# Designing a minibinder against a cyclic nucleotide-binding domain protein

The target is a bacterial cyclic nucleotide-binding domain-containing protein, possibly just one domain of it. Its site spans helices near the N-terminus and neighbouring strands and loops.

Target sequence: MVFKMGDFILGMGKEFALEAMEISEKLSLDEGETLFNAGDAARHFYVLIKGRVELSLGKTGPVVYMARHPGEVIGWSSLVGRNDFSASAKCRESAKLLKFDRNSFLELLQKNSANEALLFKRLAEMLGNRLLELYPTIT

Starting binder, 83 residues: RERERERERERERERLRDPRKLLALFLSAAVDDDDPDKEGRNKRIERLLERKIEREEFPSVRKSYEATLVMHKWLVKNWPKDQ

Structure prediction before any mutation:
């Protein structure tokens, strides 16, 4: 289960979708480039458009996830109030992403409380599903 | 064999009815510089979404197709300029 931009932004309508794209920054990274390191300030999140981005624990820990699906959100923990990234993100192949300033996106979101509720409902559903999937594996 | 092909065609039609799956499909297409017919493909995608908007009876689903269309257009318009 992954958190994708399409799971929430499409329900917010075309005007919000366009405004969100307008505040985004286009980002192209080469294979091997680092998107962020564990411990970096969590001031942005990213949406994968094309490519592969691996997530690893800490700065040198094991790879725990490979983001590869278009629309996948990387660094979404910045949206839930975490101050620092807990994982490092490194491009496994050349990647094209949208970069979002966390505060700018939250300000846009707060213009409509229904949109804010939709985002956090989708995030809670994703986190809840991950927890339920992990429960059998730790017993 | 024929039943498996029919099921695959049905699954494809279901994906084309889901705005979230359409957005994911069209995101990477919008930034694909290696497609020699990318302008033709992008125009076909736009027409497909316009038809879905015109024909969709449920306002919430139509709203989602409209959002997909504006995002696709934005990517097509804005991405190549970063090269």
């Amino acid at each position: 289960m992954v958190f994708k931009m399409g799971d929430f932004i499409l329900g917010m309508g075309k005007e919000f979708a366009l405004e969100a794209m307008e505040i985004s920054e286009k980002l192209s990274l080469d294979e091997g480039e680092t998107l962020f390191n564990a411990g970096d300030a969590a001031r942005h999140f990213y949406v994968l458009i094309k490519g592969r981005v691996e997530l690893s624990l800490g700065k040198t820990g094991p790879v725990v996830y490979m983001a590869r699906h278009p629309g996948e959100v990387i660094g979404w923990s910045s949206l839930v109030g975490r101050n620092d990234f807990s994982a490092s993100a490194k491009c496994r192949e050349s990647a094209k992403l949208l970069k979002f300033d966390r505060n700018s996106f939250l300000e846009l979101l707060q213009k409509n409380s229904a949109n804010e509720a939709l985002l956090f409902k989708r995030l809670a559903e994703m986190l809840g599903n991950r927890l339920l999937e992990l429960y059998p594996t730790i017993t | 064999r024929e039943r498996e092909r029919e099921r695959e065609r049905e699954r494809e039609r279901e994906r084309l009815r889901d705005p979230r799956k359409l957005l994911a499909l069209f995101l990477s297409a919008a930034v694909d510089d290696d497609d020699p017919d990318k302008e033709g493909r992008n125009k076909r995608i736009e027409r497909l979404l316009e038809r879905k908007i015109e024909r969709e009876e449920f306002p919430s689903v139509r709203k989602s197709y409209e959002a997909t269309l504006v995002m696709h257009k934005w990517l097509v318009k804005n991405w190549p300029k970063d090269q």

All structures and binding outcomes here are computed, and none has been measured. Target residues are always labelled "target"; all others belong to the binder. Each mutant is made from the current lead, initially the starting binder, and compared with it.

## 1. L27→K and E66→I

Q: L27 in helix 1 rests against target I49 and P70, and E66 in helix 3 against target K14. What do L27→K and E66→I do?

A: They are predicted to impair binding severely and are dropped. K27 only grazes its partners, while I66 still meets target K14. A charge on a hydrophobic patch is a likely cause, though losing the acid near target K14 may also matter.

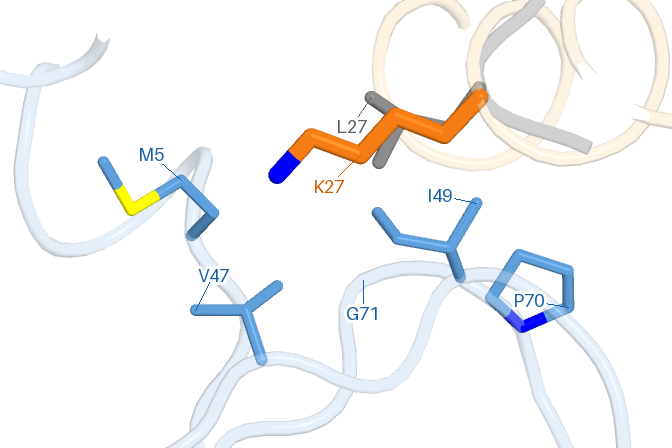
L27→K near target I49 and P70, with the old side chain gray, the new one orange and target residues blue. The close-ups each come from a single predicted structure, whose polar contacts are dashed; the text goes by what most predictions agree on, which may be fewer bonds.

## 2. S64→G

Q: S64 in helix 3 hydrogen-bonds to the backbone of target L10. How does S64→G fare?

A: It is expected to help, and this mutant becomes the current lead. G64 has little contact with target L10, but K63 now lies against target G11. Removing the polar side chain may let the helix settle more comfortably.

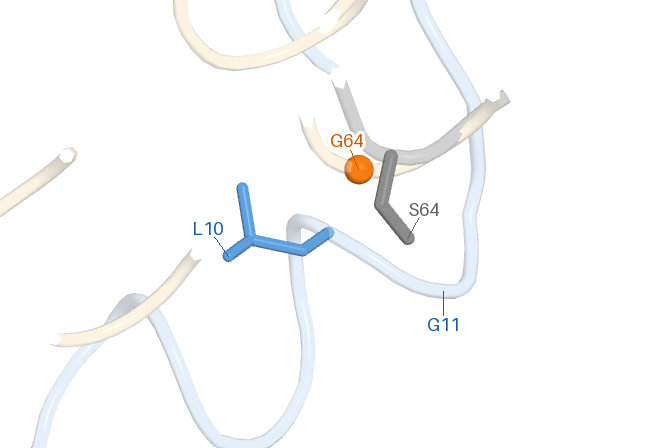
S64→G beside target L10 and G11.

## 3. S28→K

Q: S28 in helix 1 touches target P70. What follows from S28→K?

A: The replacement is predicted to be neutral and is not kept. Lysine preserves the contact, perhaps with its charge pointing into solvent.

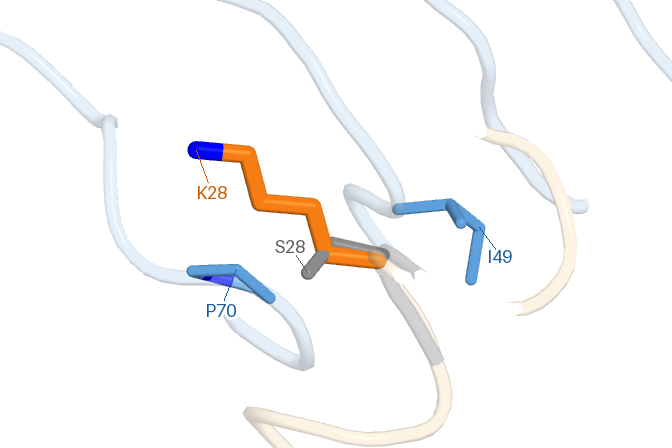
S28→K beside target I49 and P70.

## 4. P19→A and L23→F

Q: In helix 1, P19 skims target L10 and L23 sits against it. What do P19→A and L23→F do?

A: They are predicted to improve binding, and both join the current lead. A19 remains peripheral, while F23 spreads across target M5, G6, I9 and L10. R20 loses target L10, and L27 loses target M5. The ring's broader hydrophobic coverage is a plausible reason, but neither replacement is tested alone.

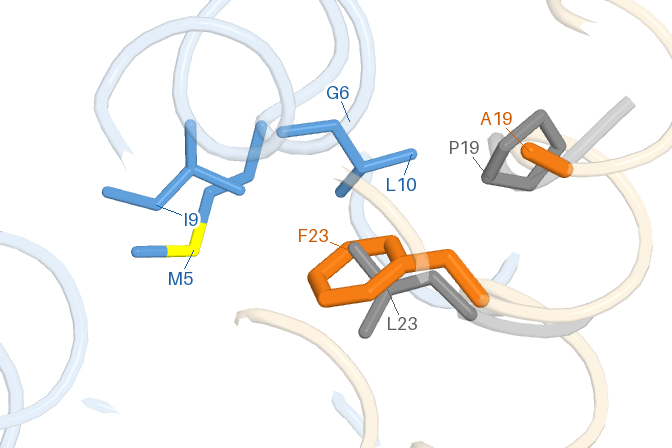
L23→F and P19→A with target M5, G6, I9 and L10.

## 5. K63→Q and V70→A

Q: In helix 3, K63 lies along target G11, M12 and G13, hydrogen-bonding to the target G11 backbone, and V70 touches target K14. How do K63→Q and V70→A fare?

A: Little change in binding is expected, so the current lead stands. Q63 retains the hydrogen bond and target G13, A70 shifts to target L18, and E66 leaves target K14. The charge at position 63 appears dispensable.

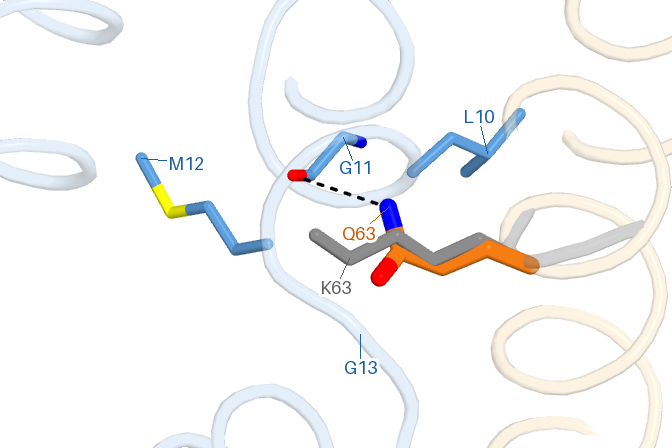
K63→Q beside target G11, M12 and G13.

## 6. D32→V and K63→R

Q: Loop residue D32 forms a salt bridge with target K50, and K63 follows target G11 through G13. What comes of D32→V and K63→R?

A: The pair is predicted to be neutral and is set aside. V32 hardly reaches target K50, and R63 touches target G11 and G13 without the hydrogen bond. Competition from water may limit the value of both lost polar bonds.

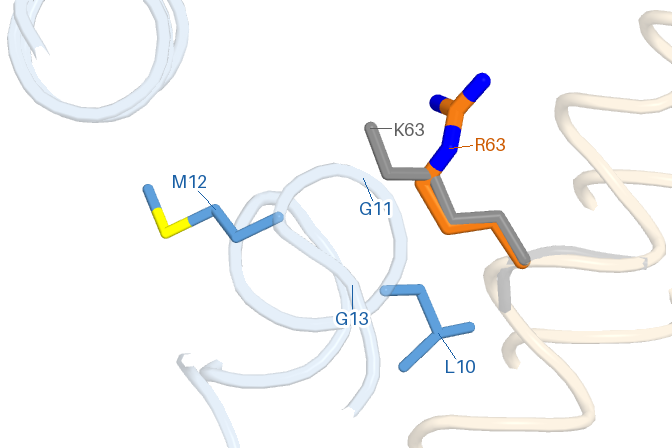
K63→R beside target G11, M12 and G13.

## 7. S28→N

Q: S28 sits against target P70. What is the effect of S28→N?

A: It is expected neither to help nor to hurt, and serine stays. N28 keeps the contact and adds a hydrogen bond to the target I49 backbone, which may only repay the cost of displacing water.

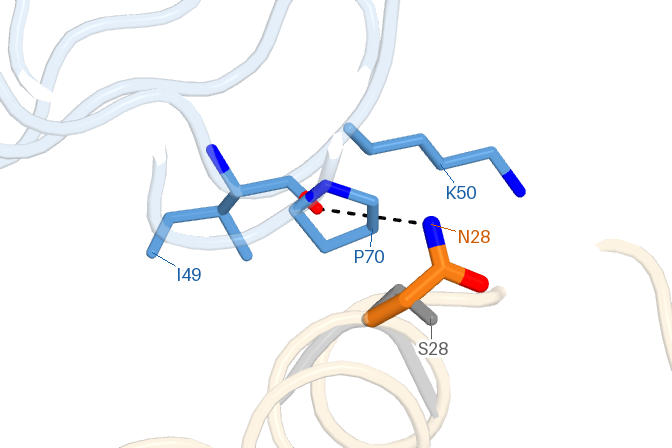
S28→N near target I49, K50 and P70.

## 8. M71→R and P80→N

Q: M71 in helix 3 nestles among target M5, I9, A17 and M21, while loop residue P80 touches target K26. What do M71→R and P80→N do?

A: This mutant is predicted to be deleterious and is discarded. R71 retains only target M21, and N80 has no lasting contact. Arginine probably suits this hydrophobic patch poorly, although losing proline's rigidity could contribute.

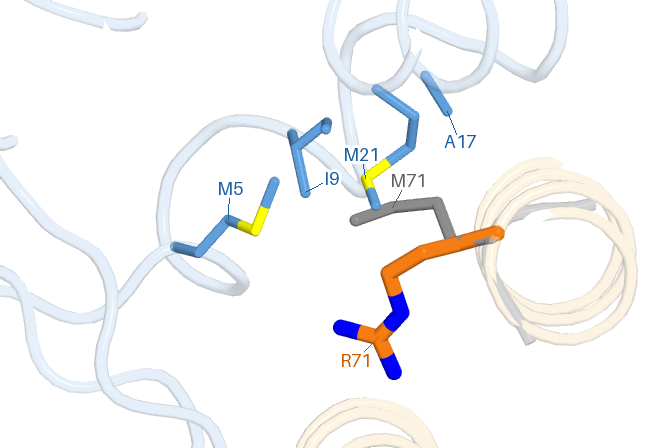
M71→R with target M5, I9, A17 and M21.

## 9. R20→I and F23→I

Q: In helix 1, R20 lies near the like charge of target R122, and F23 covers target M5, G6, I9 and L10. How do R20→I and F23→I fare?

A: They are expected to hurt greatly, and neither is kept. Both isoleucines touch only target L10, and K63 loses its hydrogen bond. The missing ring coverage may outweigh any relief of repulsion, but R20→I could itself be costly.

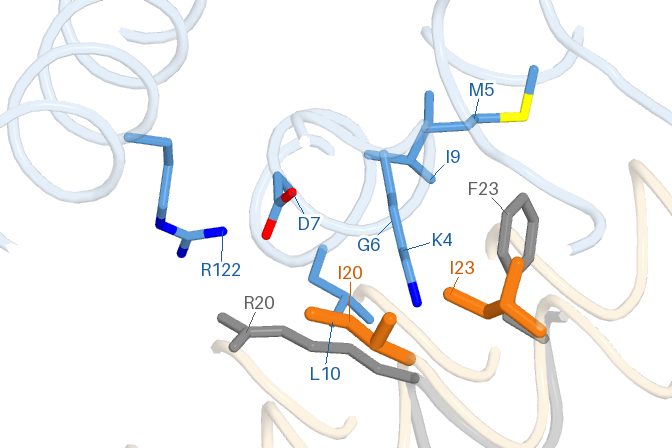
F23→I and R20→I near target M5, G6, I9, L10 and R122.

## 10. D33→E and W79→F

Q: In the binder's loops, D33 forms a salt bridge with target K96, and W79 lies against target K26, K96 and L97. What follows from D33→E and W79→F?

A: The predicted effect is neutral, leaving the current lead in place. E33 loses the bridge, and F79 trades target L97 for target L98. A smaller ring seems adequate here.

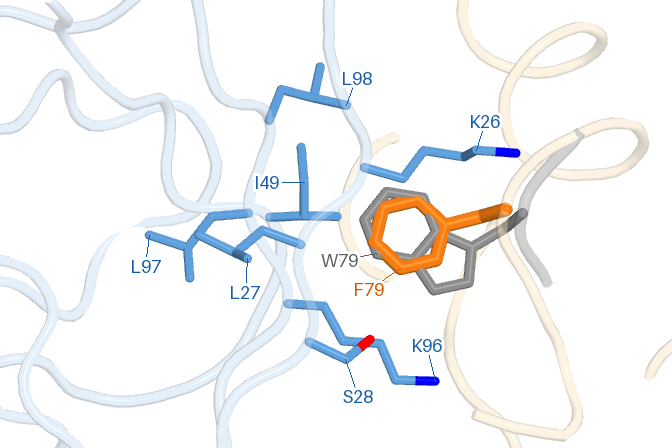
W79→F with target K26, K96, L97 and L98.

## 11. A24→S and V31→I

Q: In helix 1, A24 touches target P70, while V31 meets target I49, K50 and K96, with a backbone hydrogen bond to the last. What do A24→S and V31→I do?

A: Binding is predicted to stay about the same, and neither carries forward. S24 hydrogen-bonds to the target P70 backbone. I31 still touches target I49 and K96, but its hydrogen bond disappears, as do the D32 and D33 salt bridges. Gains and losses may cancel.

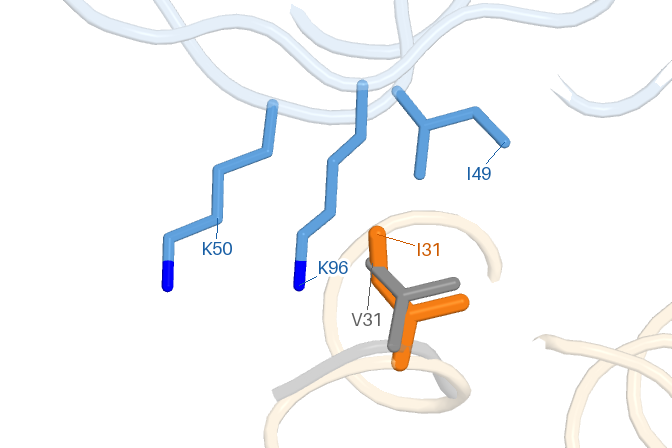
V31→I beside target I49, K50 and K96.

## 12. R20→Y and V31→A

Q: R20 is close to target R122, and V31 rests against target I49, K50 and K96. What comes of R20→Y and V31→A?

A: Together they are predicted to impair binding, so both are dropped. Y20 touches target L10, while A31 keeps only the backbone hydrogen bond. Alanine may be too short to cover the target strands. However, R20 is also replaced in mutant 9, so its loss could contribute to both setbacks.

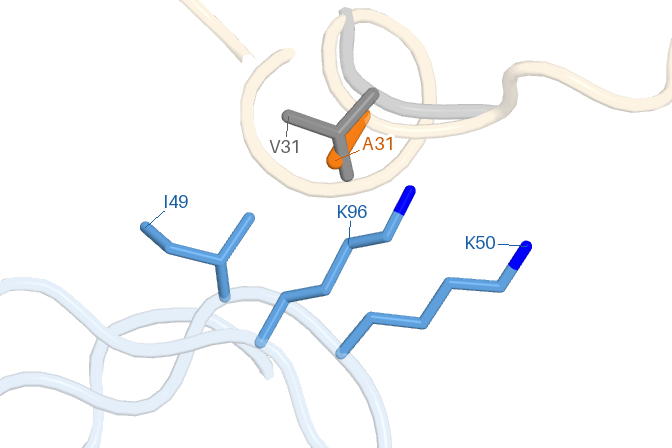
V31→A beside target I49, K50 and K96.

## 13. V70→I

Q: V70 touches target K14. How does V70→I fare?

A: No real difference is expected, and valine stays. I70 adds target L18 while W74 loses it, suggesting that contact is merely redistributed. D82 also gains a salt bridge with target K96.

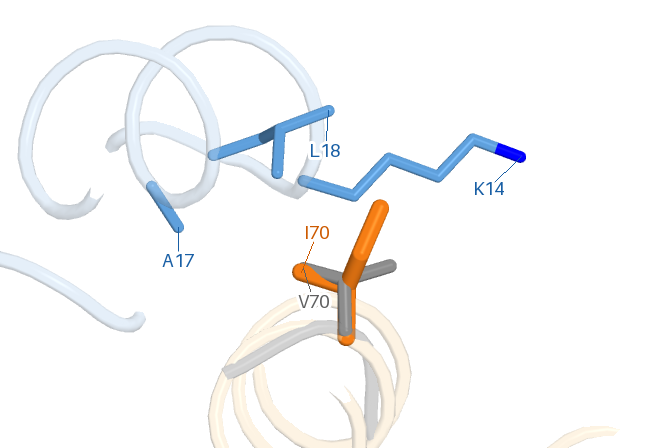
V70→I near target K14, A17 and L18.

## 14. W79→F

Q: W79 contacts target K26, K96 and L97. What does W79→F do alone?

A: It is predicted to be neutral and is not adopted. F79 meets target K26, K96 and L98, and D82 pairs with target K96. Either ring apparently covers the nonpolar stems of these lysines.

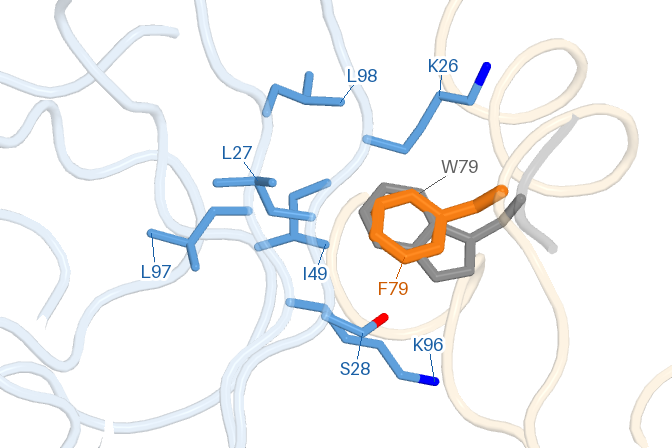
W79→F near target K26, K96, L97 and L98.

## 15. G64→A and N78→D

Q: In the current lead, G64 shares a backbone-to-backbone hydrogen bond with target L10, and N78 in helix 3 brushes target K26. What follows from G64→A and N78→D?

A: The pair is expected to make little difference and is left behind. A64 rests against target L10, and D78 stays marginal. A methyl group seems to fit, hinting that serine's drawback is its hydroxyl.

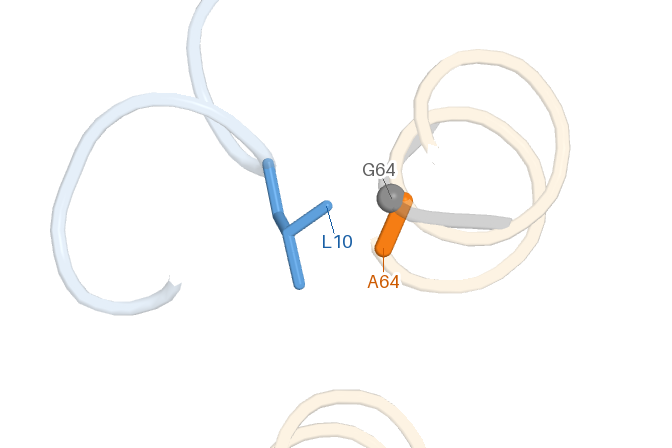
G64→A beside target L10.

## 16. D33→Y and D82→V

Q: D33 forms a salt bridge with target K96, which loop residue D82 scarcely reaches. How do D33→Y and D82→V fare?

A: The prediction is neutral, and the current lead stands. Neither new residue holds a contact, again suggesting that this bridge contributes little.

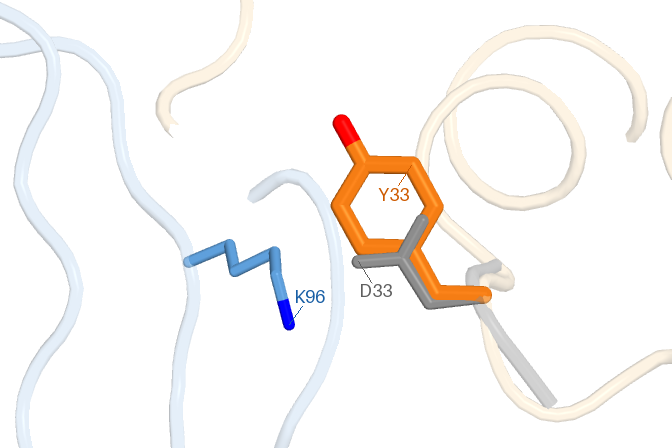
D33→Y near target K96.

## 17. L27→F

Q: L27 leans on target I49. What does L27→F do?

A: It is predicted to be neutral, so leucine stays. F27 reaches target V47, I49, G71 and L98, but F23 loses target M5 and A24 loses target P70. The larger ring may gain contact at its neighbours' expense.

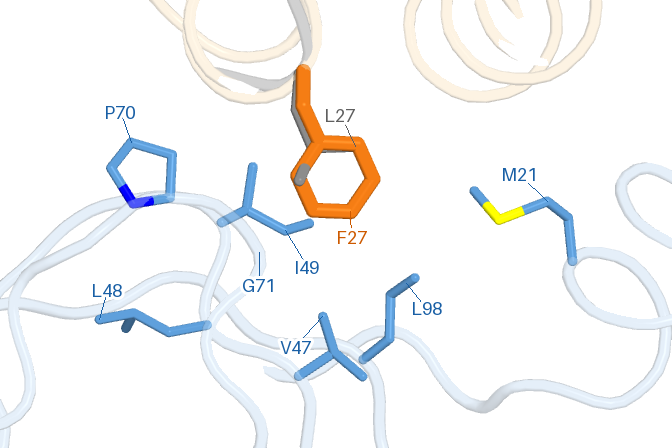
L27→F with target V47, I49, G71 and L98.

## What this target wants from a binder

The best design is mutant 4, carrying P19→A, L23→F and S64→G. It is predicted to bind far better than the starting binder, with a confidently modelled interface.

Final sequence: RERERERERERERERLRDARKLFALFLSAAVDDDDPDKEGRNKRIERLLERKIEREEFPSVRKGYEATLVMHKWLVKNWPKDQ

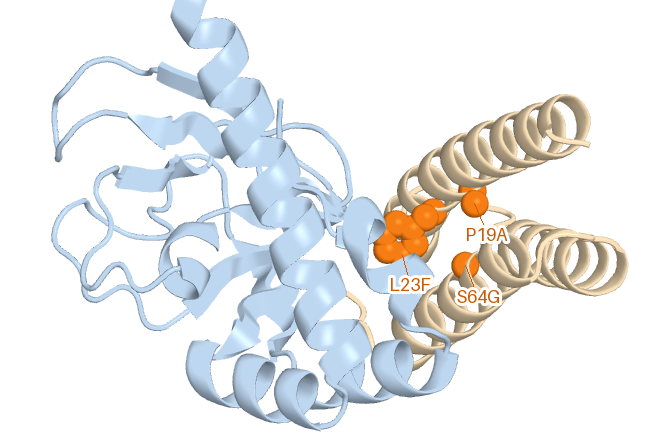
The final complex, with the target pale blue, the binder pale orange and side chains that differ from the start as orange spheres.

The predictions favor a largely hydrophobic interface: phenylalanine at 23 and methionine at 71 against the target's N-terminal helices, with leucine or phenylalanine at 27 and valine or isoleucine at 31 against target I49. Position 64 suits glycine and appears to accept alanine, while 79 takes tryptophan or phenylalanine. W74 and L75 cover target M21, though neither is varied.

Positions 28, 63 and 70 tolerate the replacements tried, and the salt bridges from 32 and 33 seem optional. The predictions argue against positive charge at 27 or 71, smaller side chains at 23 or 31, and possibly replacing R20, although each warning rests on paired replacements.